# Engineering a nanobody against FAD assembly factor SdhE

The target is FAD assembly factor SdhE from Gammaproteobacteria.

Target sequence: MSQDKYDLRKIKWRSRRGMRELDQLCDNYLENYFEKAPDEEKDLYLSLLDMQDPELYALLMHKAPYPNEAIKALVLKMNPHLLED

Starting nanobody, numbered sequentially along the chain: QVQLVESGGGLVRTGGSLRLSCAASGSVNKFHIWKWYRQAPGLQREWIATIYSRGYTTYASSVEGRFTGSRENEETVYLYLNNLEPEDTAVYYCEVVDLFRGVTYWGQGTQVTVSS

All structures and binding effects described here are computed rather than measured.

## Step 1: K30→R and Y52→F

Computationally, the binder carrying K30→R and Y52→F binds far less favorably than the starting design. In that design, K30 in CDR1 forms a salt bridge with target E55, while Y52 in CDR2 hydrogen-bonds to target D43 and rests against target L46. Arginine keeps the charge but changes its geometry, and phenylalanine lacks the hydroxyl. The variant has no reliable pose, and the two effects cannot be separated.

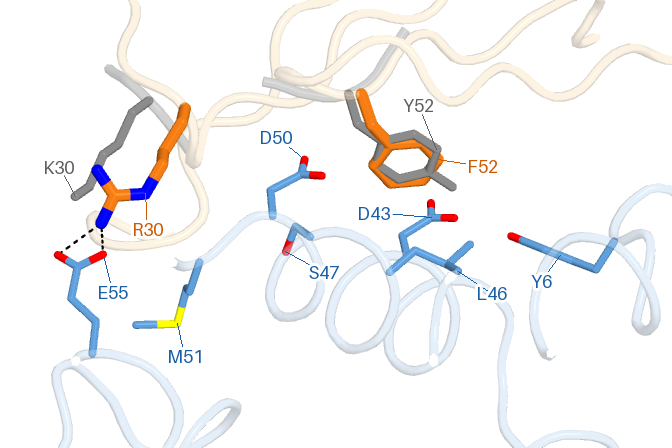
Y52→F and K30→R near target D43, L46 and E55, with old side chains gray, new ones orange and target residues blue. Dashes in these pictures mark polar contacts in a single prediction; the text follows the consensus of the predictions, so the two can differ.

## Step 2: S53→G and Y59→R

With S53→G and Y59→R in place, the binder is predicted to underperform the working design, still the starting sequence. In CDR2, S53 hydrogen-bonds to target D50 through both backbone and side chain, whereas Y59 only grazes target D4. Glycine removes the hydroxyl and may loosen the loop, although the variant's placement is too uncertain to confirm this.

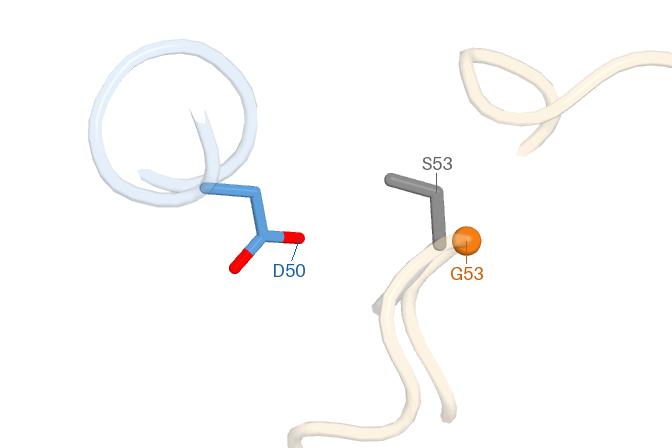
S53→G beside target D50, with the variant overlaid on the earlier pose.

## Step 3: L99→D and F100→N

Here the CDR3 edits L99→D and F100→N are examined. Predicted binding is greatly diminished, and no convincing complex emerges. L99 lies against target D43 and L44, F100 lies against target P67, and both backbones hydrogen-bond to target N68. The replacements probably sacrifice hydrophobic packing, and aspartate would also bring a negative charge near target D43.

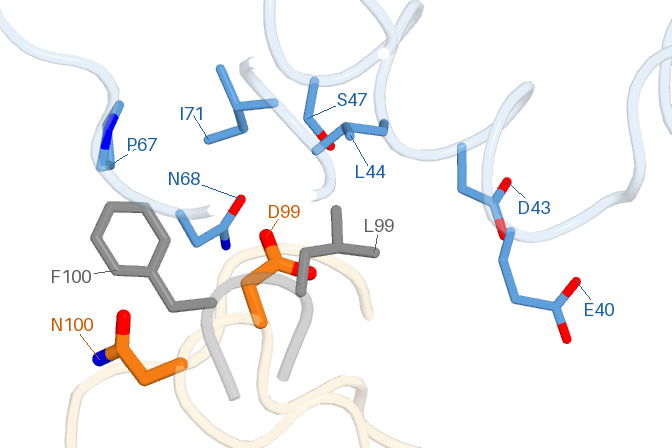
L99→D and F100→N near target D43, L44, P67 and N68, overlaid on the earlier pose.

## Step 4: I33→D, R54→F and F100→L

I33→D, R54→F and F100→L leave the modelled hold on the target much looser, with no dependable pose. I33 in CDR1 contacts target D43, which could repel an aspartate. R54 in CDR2 packs and hydrogen-bonds at target D50, an acidic site less suited to phenylalanine. Leucine at 100 offers target P67 no aromatic face. Any of these could contribute.

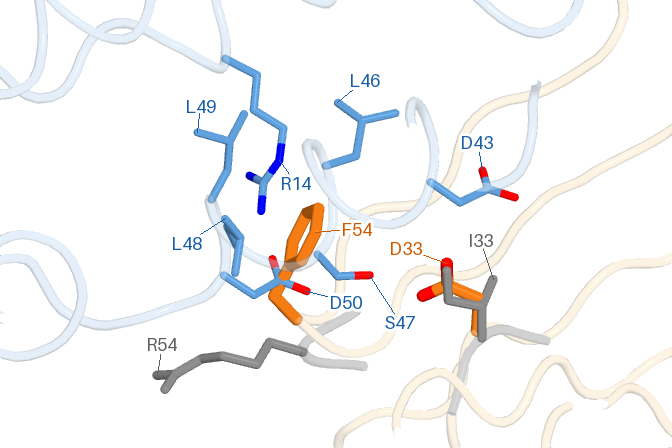
R54→F and I33→D near target D43 and D50, overlaid on the earlier pose.

## Step 5: I33→S, Y52→I and T58→Y

I33→S, Y52→I and T58→Y are likely, by prediction, to be very detrimental to binding. The first two remove side chains that meet target D43, including the ring that covers target L46. The third adds bulk where CDR2 brushes target K5. Lost packing or crowding is plausible, but the model cannot place this variant securely.

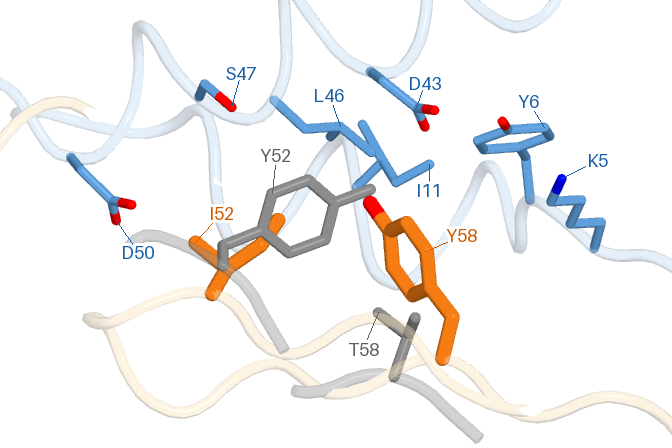
Y52→I and T58→Y near target K5, D43 and L46.

## Step 6: S53→Y, R54→E and Y59→D

Computationally, the binder carrying S53→Y, R54→E and Y59→D binds far less favorably than the working design and finds no trustworthy pose. At target D50, a bulky ring replaces a small hydrogen-bonding residue and a positive charge turns negative. Position 59 also becomes acidic near target D4. Crowding and repulsion are reasonable suspects. The starting sequence remains the working design.

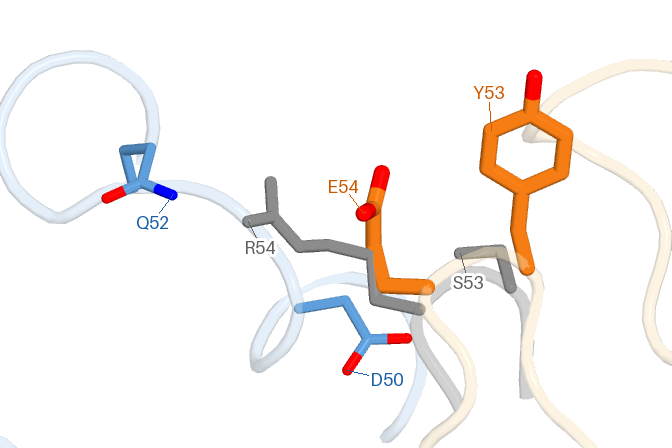
R54→E and S53→Y near target D50 and Q52, overlaid on the earlier pose.

## Step 7: W34→M, R54→K and F100→W

With W34→M, R54→K and F100→W in place, the binder is predicted to outperform the working design. W100 keeps the backbone hydrogen bond to target N68 and extends its packing from target P67 to L48, M51 and I71. K54 stays against target D50, though a hydrogen bond to that residue's backbone disappears, as does the bond from binder S61 to target D4. Position 34 in CDR1 has no persistent target contact before or after.

The larger ring's coverage of hydrophobic surface is the most plausible source of the gain, although it is not tested alone. All three edits are carried forward.

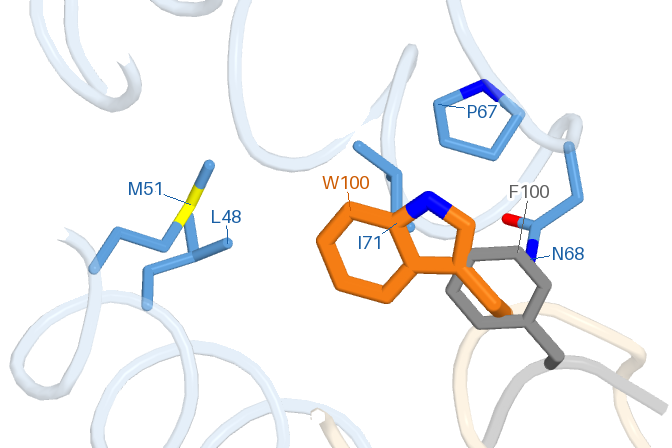
F100→W among target L48, M51, P67, N68 and I71.

## Step 8: Y52→F, L99→I and G102→A

Here Y52→F, L99→I and G102→A are examined. Predicted binding is enhanced, and this variant becomes the working design. F52 gives up the hydrogen bond to target D43 but still packs against D43 and L46. I99 adds target S47 to its contacts with L44 and N68. In CDR3, A102 reaches target N68 where glycine made no steady contact, and binder Y56 in CDR2 gains contact with target K10.

Closer packing may explain the result. The hydroxyl at 52 is evidently dispensable in this background, so step 1 may reflect K30→R or the different surrounding sequence.

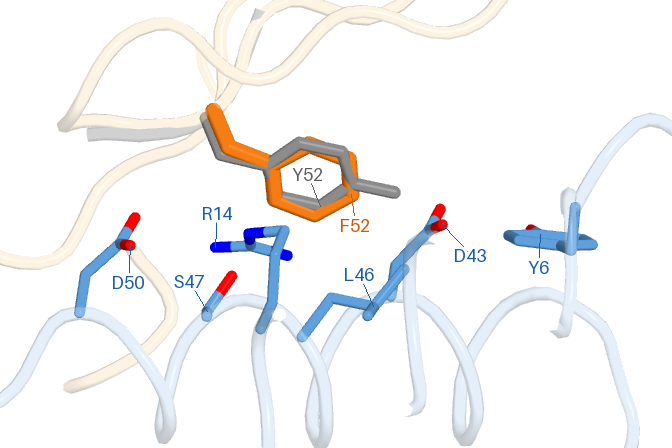
Y52→F near target D43 and L46.

## Step 9: Y56→G and I99→L

Y56→G and I99→L leave the modelled hold on the target looser than that of the working design. Y56 spreads across target K10, R14 and L46, while glycine scarcely reaches R14. L99 retains target L44 and N68 but loses S47. Both edits reduce packing, which probably accounts for the decline, and neither is kept.

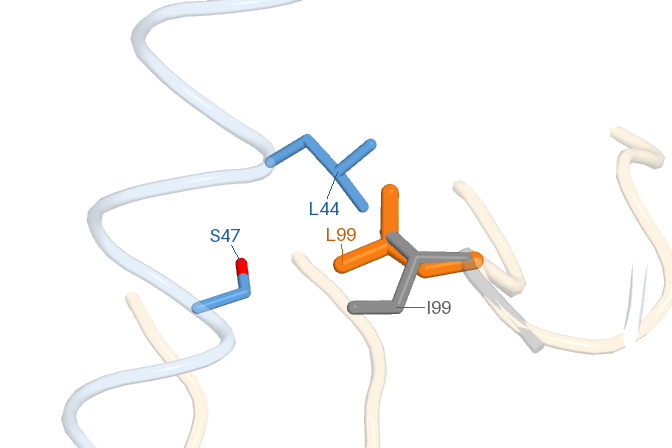
I99→L beside target L44 and S47.

## Step 10: F31→W, I33→M and F52→W

F31→W, I33→M and F52→W are likely, by prediction, to be detrimental to binding. The binder adopts a different pose. W52 leaves target D43 and L46 for M51, E55, L59, A64 and P65. In CDR1, W31 loses phenylalanine's contact with target M51, and M33 leaves target D43 to skim M51 and E55. The enlarged side chains may not fit the original arrangement.

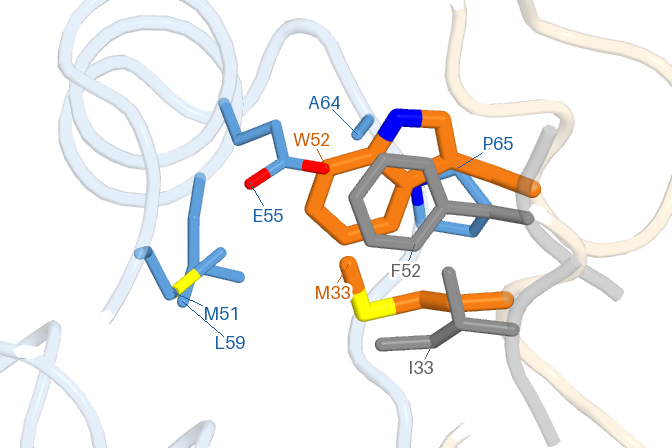
F52→W and I33→M near target M51, E55, L59, A64 and P65, with the old binder overlaid on the new pose.

## Step 11: I99→Y and W100→N

Computationally, the binder carrying I99→Y and W100→N binds far less favorably than the working design, with no credible pose. Tyrosine may crowd the space isoleucine fills at target L44 and S47. Asparagine is too small and polar to replace tryptophan over target M51, P67 and I71. As in step 3, the result suggests that this CDR3 pair depends on well-fitted hydrophobic side chains.

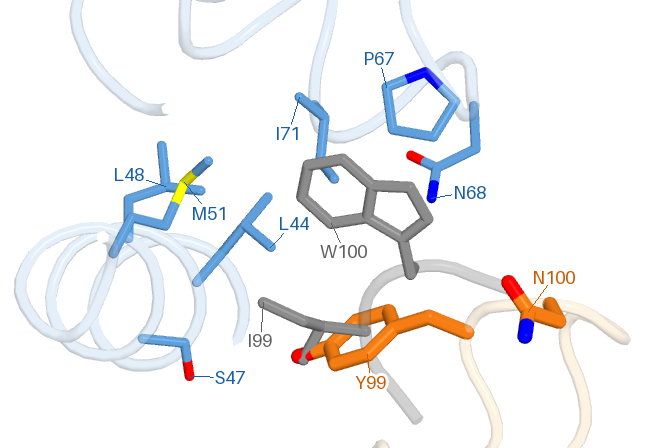
I99→Y and W100→N near target L44, S47, M51, P67 and I71, overlaid on the earlier pose.

## Step 12: I33→P and R101→K

With I33→P and R101→K in place, the binder is predicted to outperform the working design. P33 contacts target S47 instead of D43, and K101 in CDR3 lightly touches target N68, where arginine had no lasting contact. Binder F31 and S53 now pack against target D50, although S53 loses its side-chain hydrogen bond. Proline may restrain CDR1 in a better-fitting shape, but its contribution is not isolated. Both edits are carried forward.

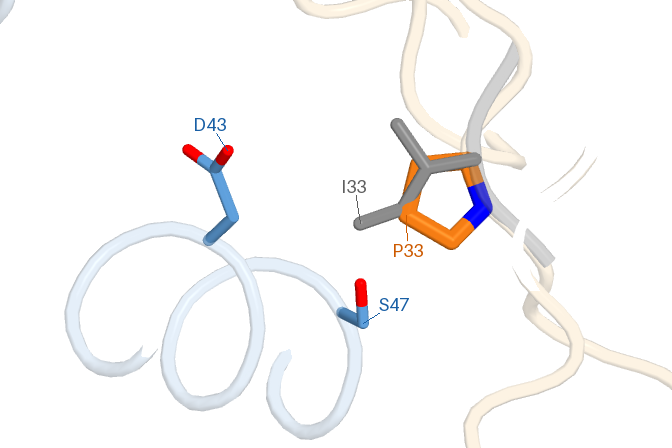
I33→P near target D43 and S47.

## Step 13: K54→R, T58→V and T104→S

Here K54→R, T58→V and T104→S are examined. Predicted binding is essentially unaffected, and the working design stands. Arginine reproduces lysine's packing and hydrogen bonds at target D50. V58 keeps target K5 and adds Y6, with no evident benefit. Position 104 in CDR3 makes no steady target contact with either side chain.

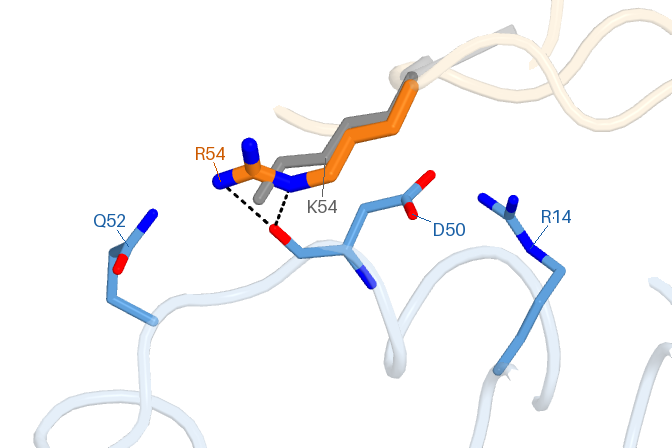
K54→R near target R14, D50 and Q52.

## Step 14: V28→I, K54→R and T58→V

V28→I, K54→R and T58→V leave the modelled hold on the target about as it was, and are not adopted. R54 again preserves the contacts with target D50, and V58 meets target K5 and Y6. Neither valine nor isoleucine at 28 in CDR1 engages the target consistently, so the added carbon probably has little to offer.

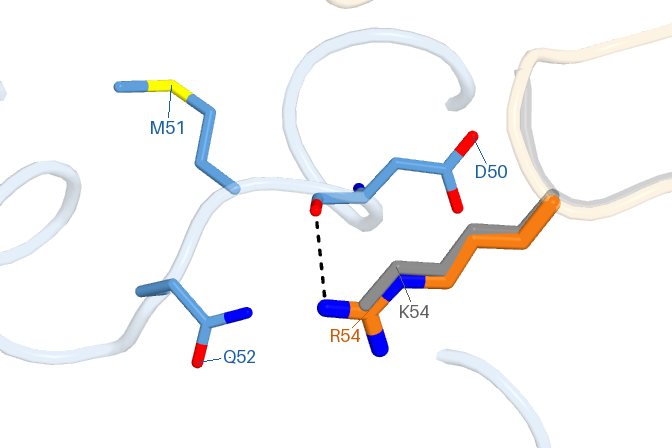
K54→R near target D50, M51 and Q52.

## Step 15: H32→N, F52→Y and K54→R

H32→N, F52→Y and K54→R are likely, by prediction, to be very detrimental to binding. Y52 regains its hydrogen bond to target D43 but no longer packs against it, and R54 lacks the bond to the backbone of target D50. Binder S53 loses packing at target D50, and binder Y56 loses target K10 and I11.

K54→R is tolerated in steps 13 and 14, which points toward the other edits. Position 32 in CDR1 has no steady target contact but could influence loop shape. The contacts do not fully explain so large a decline.

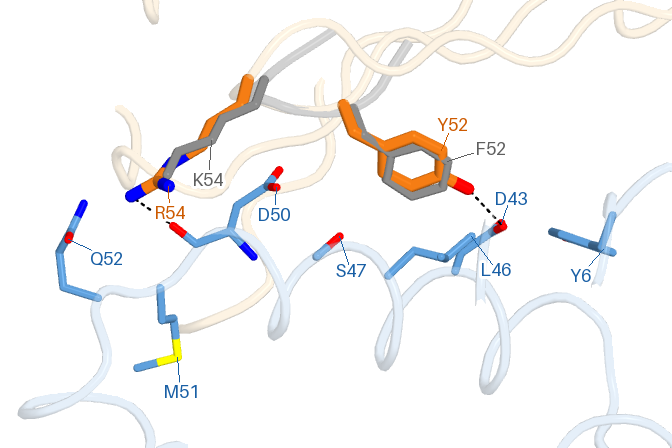
F52→Y and K54→R near target D43, L46 and D50.

## Step 16: F31→T, F52→I and K54→V

Computationally, the binder carrying F31→T, F52→I and K54→V binds far less favorably than the working design and cannot be positioned reliably. F31 covers target D50 and M51, F52 covers target D43 and L46, and K54 engages target D50. The shorter, branched replacements probably give up much of this packing, and valine also removes a complementary charge.

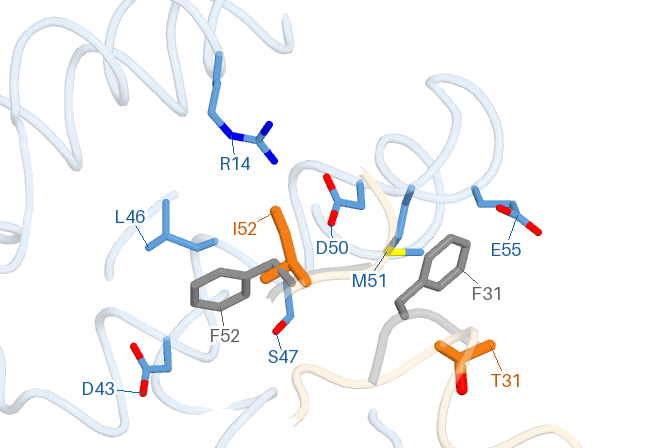
F52→I and F31→T near target D43, L46, D50 and M51, overlaid on the earlier pose.

## Step 17: K54→R and T58→V

With K54→R and T58→V in place, the binder is predicted to roughly match the working design, which is retained. The contacts with target D50 and K5 are unchanged, as befits replacements of similar charge or shape. Comparison with steps 13 and 14 suggests that T104→S and V28→I also have little effect.

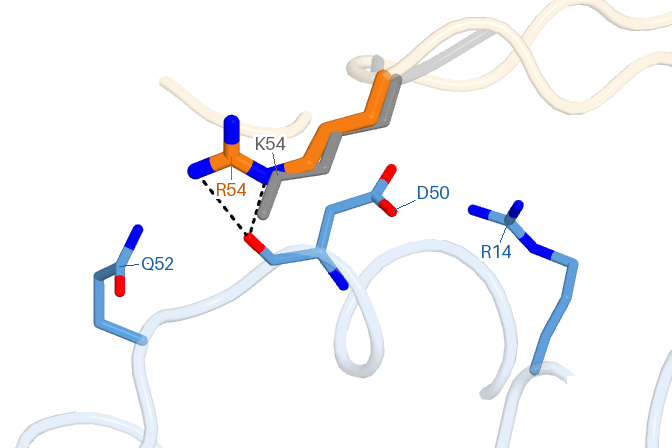
K54→R beside target D50, with target R14 and Q52 also drawn.

## The final design

The best design is that of step 12, carrying I33→P, W34→M, Y52→F, R54→K, L99→I, F100→W, R101→K and G102→A. It is predicted to bind far better than the starting nanobody, with a confidently modelled interface.

Final sequence: QVQLVESGGGLVRTGGSLRLSCAASGSVNKFHPMKWYRQAPGLQREWIATIFSKGYTTYASSVEGRFTGSRENEETVYLYLNNLEPEDTAVYYCEVVDIWKAVTYWGQGTQVTVSS

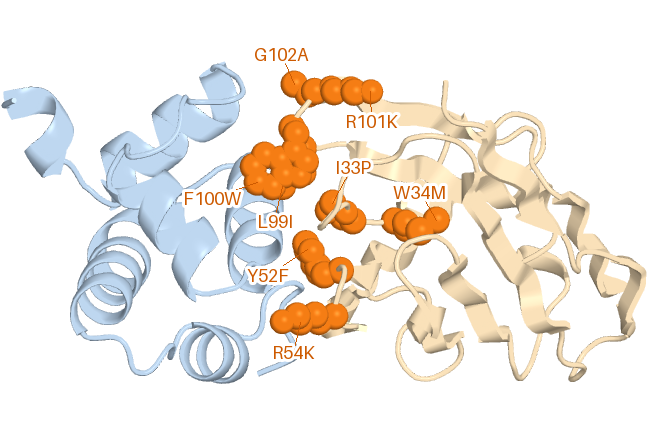
The final complex, with the target pale blue, the binder pale orange and side chains that differ from the start as orange spheres.

## What the predictions favor against SdhE

In CDR3, the predictions favor hydrophobic packing: isoleucine at 99 against target L44 and S47, tryptophan at 100 over target M51, P67 and I71, and a small alanine at 102. The backbones of 99 and 100 hydrogen-bond to target N68.

In CDR2, they favor phenylalanine at 52 against target D43 and L46, serine at 53 and lysine or arginine at 54 beside target D50, and tyrosine at 56 across target K10, I11, R14 and L46. Threonine or valine at 58 lies against target K5, as does the binder's framework W47. In CDR1, F31 covers target D50 and M51, P33 meets target S47, and K35, never varied here, forms a salt bridge with target D43.

The predictions disfavor acidic side chains facing target D43 or D50, small or polar replacements for the interface aromatics, and extra bulk at binder positions 52, 53 and 99. Because every step combines edits, these preferences are inferences from combinations.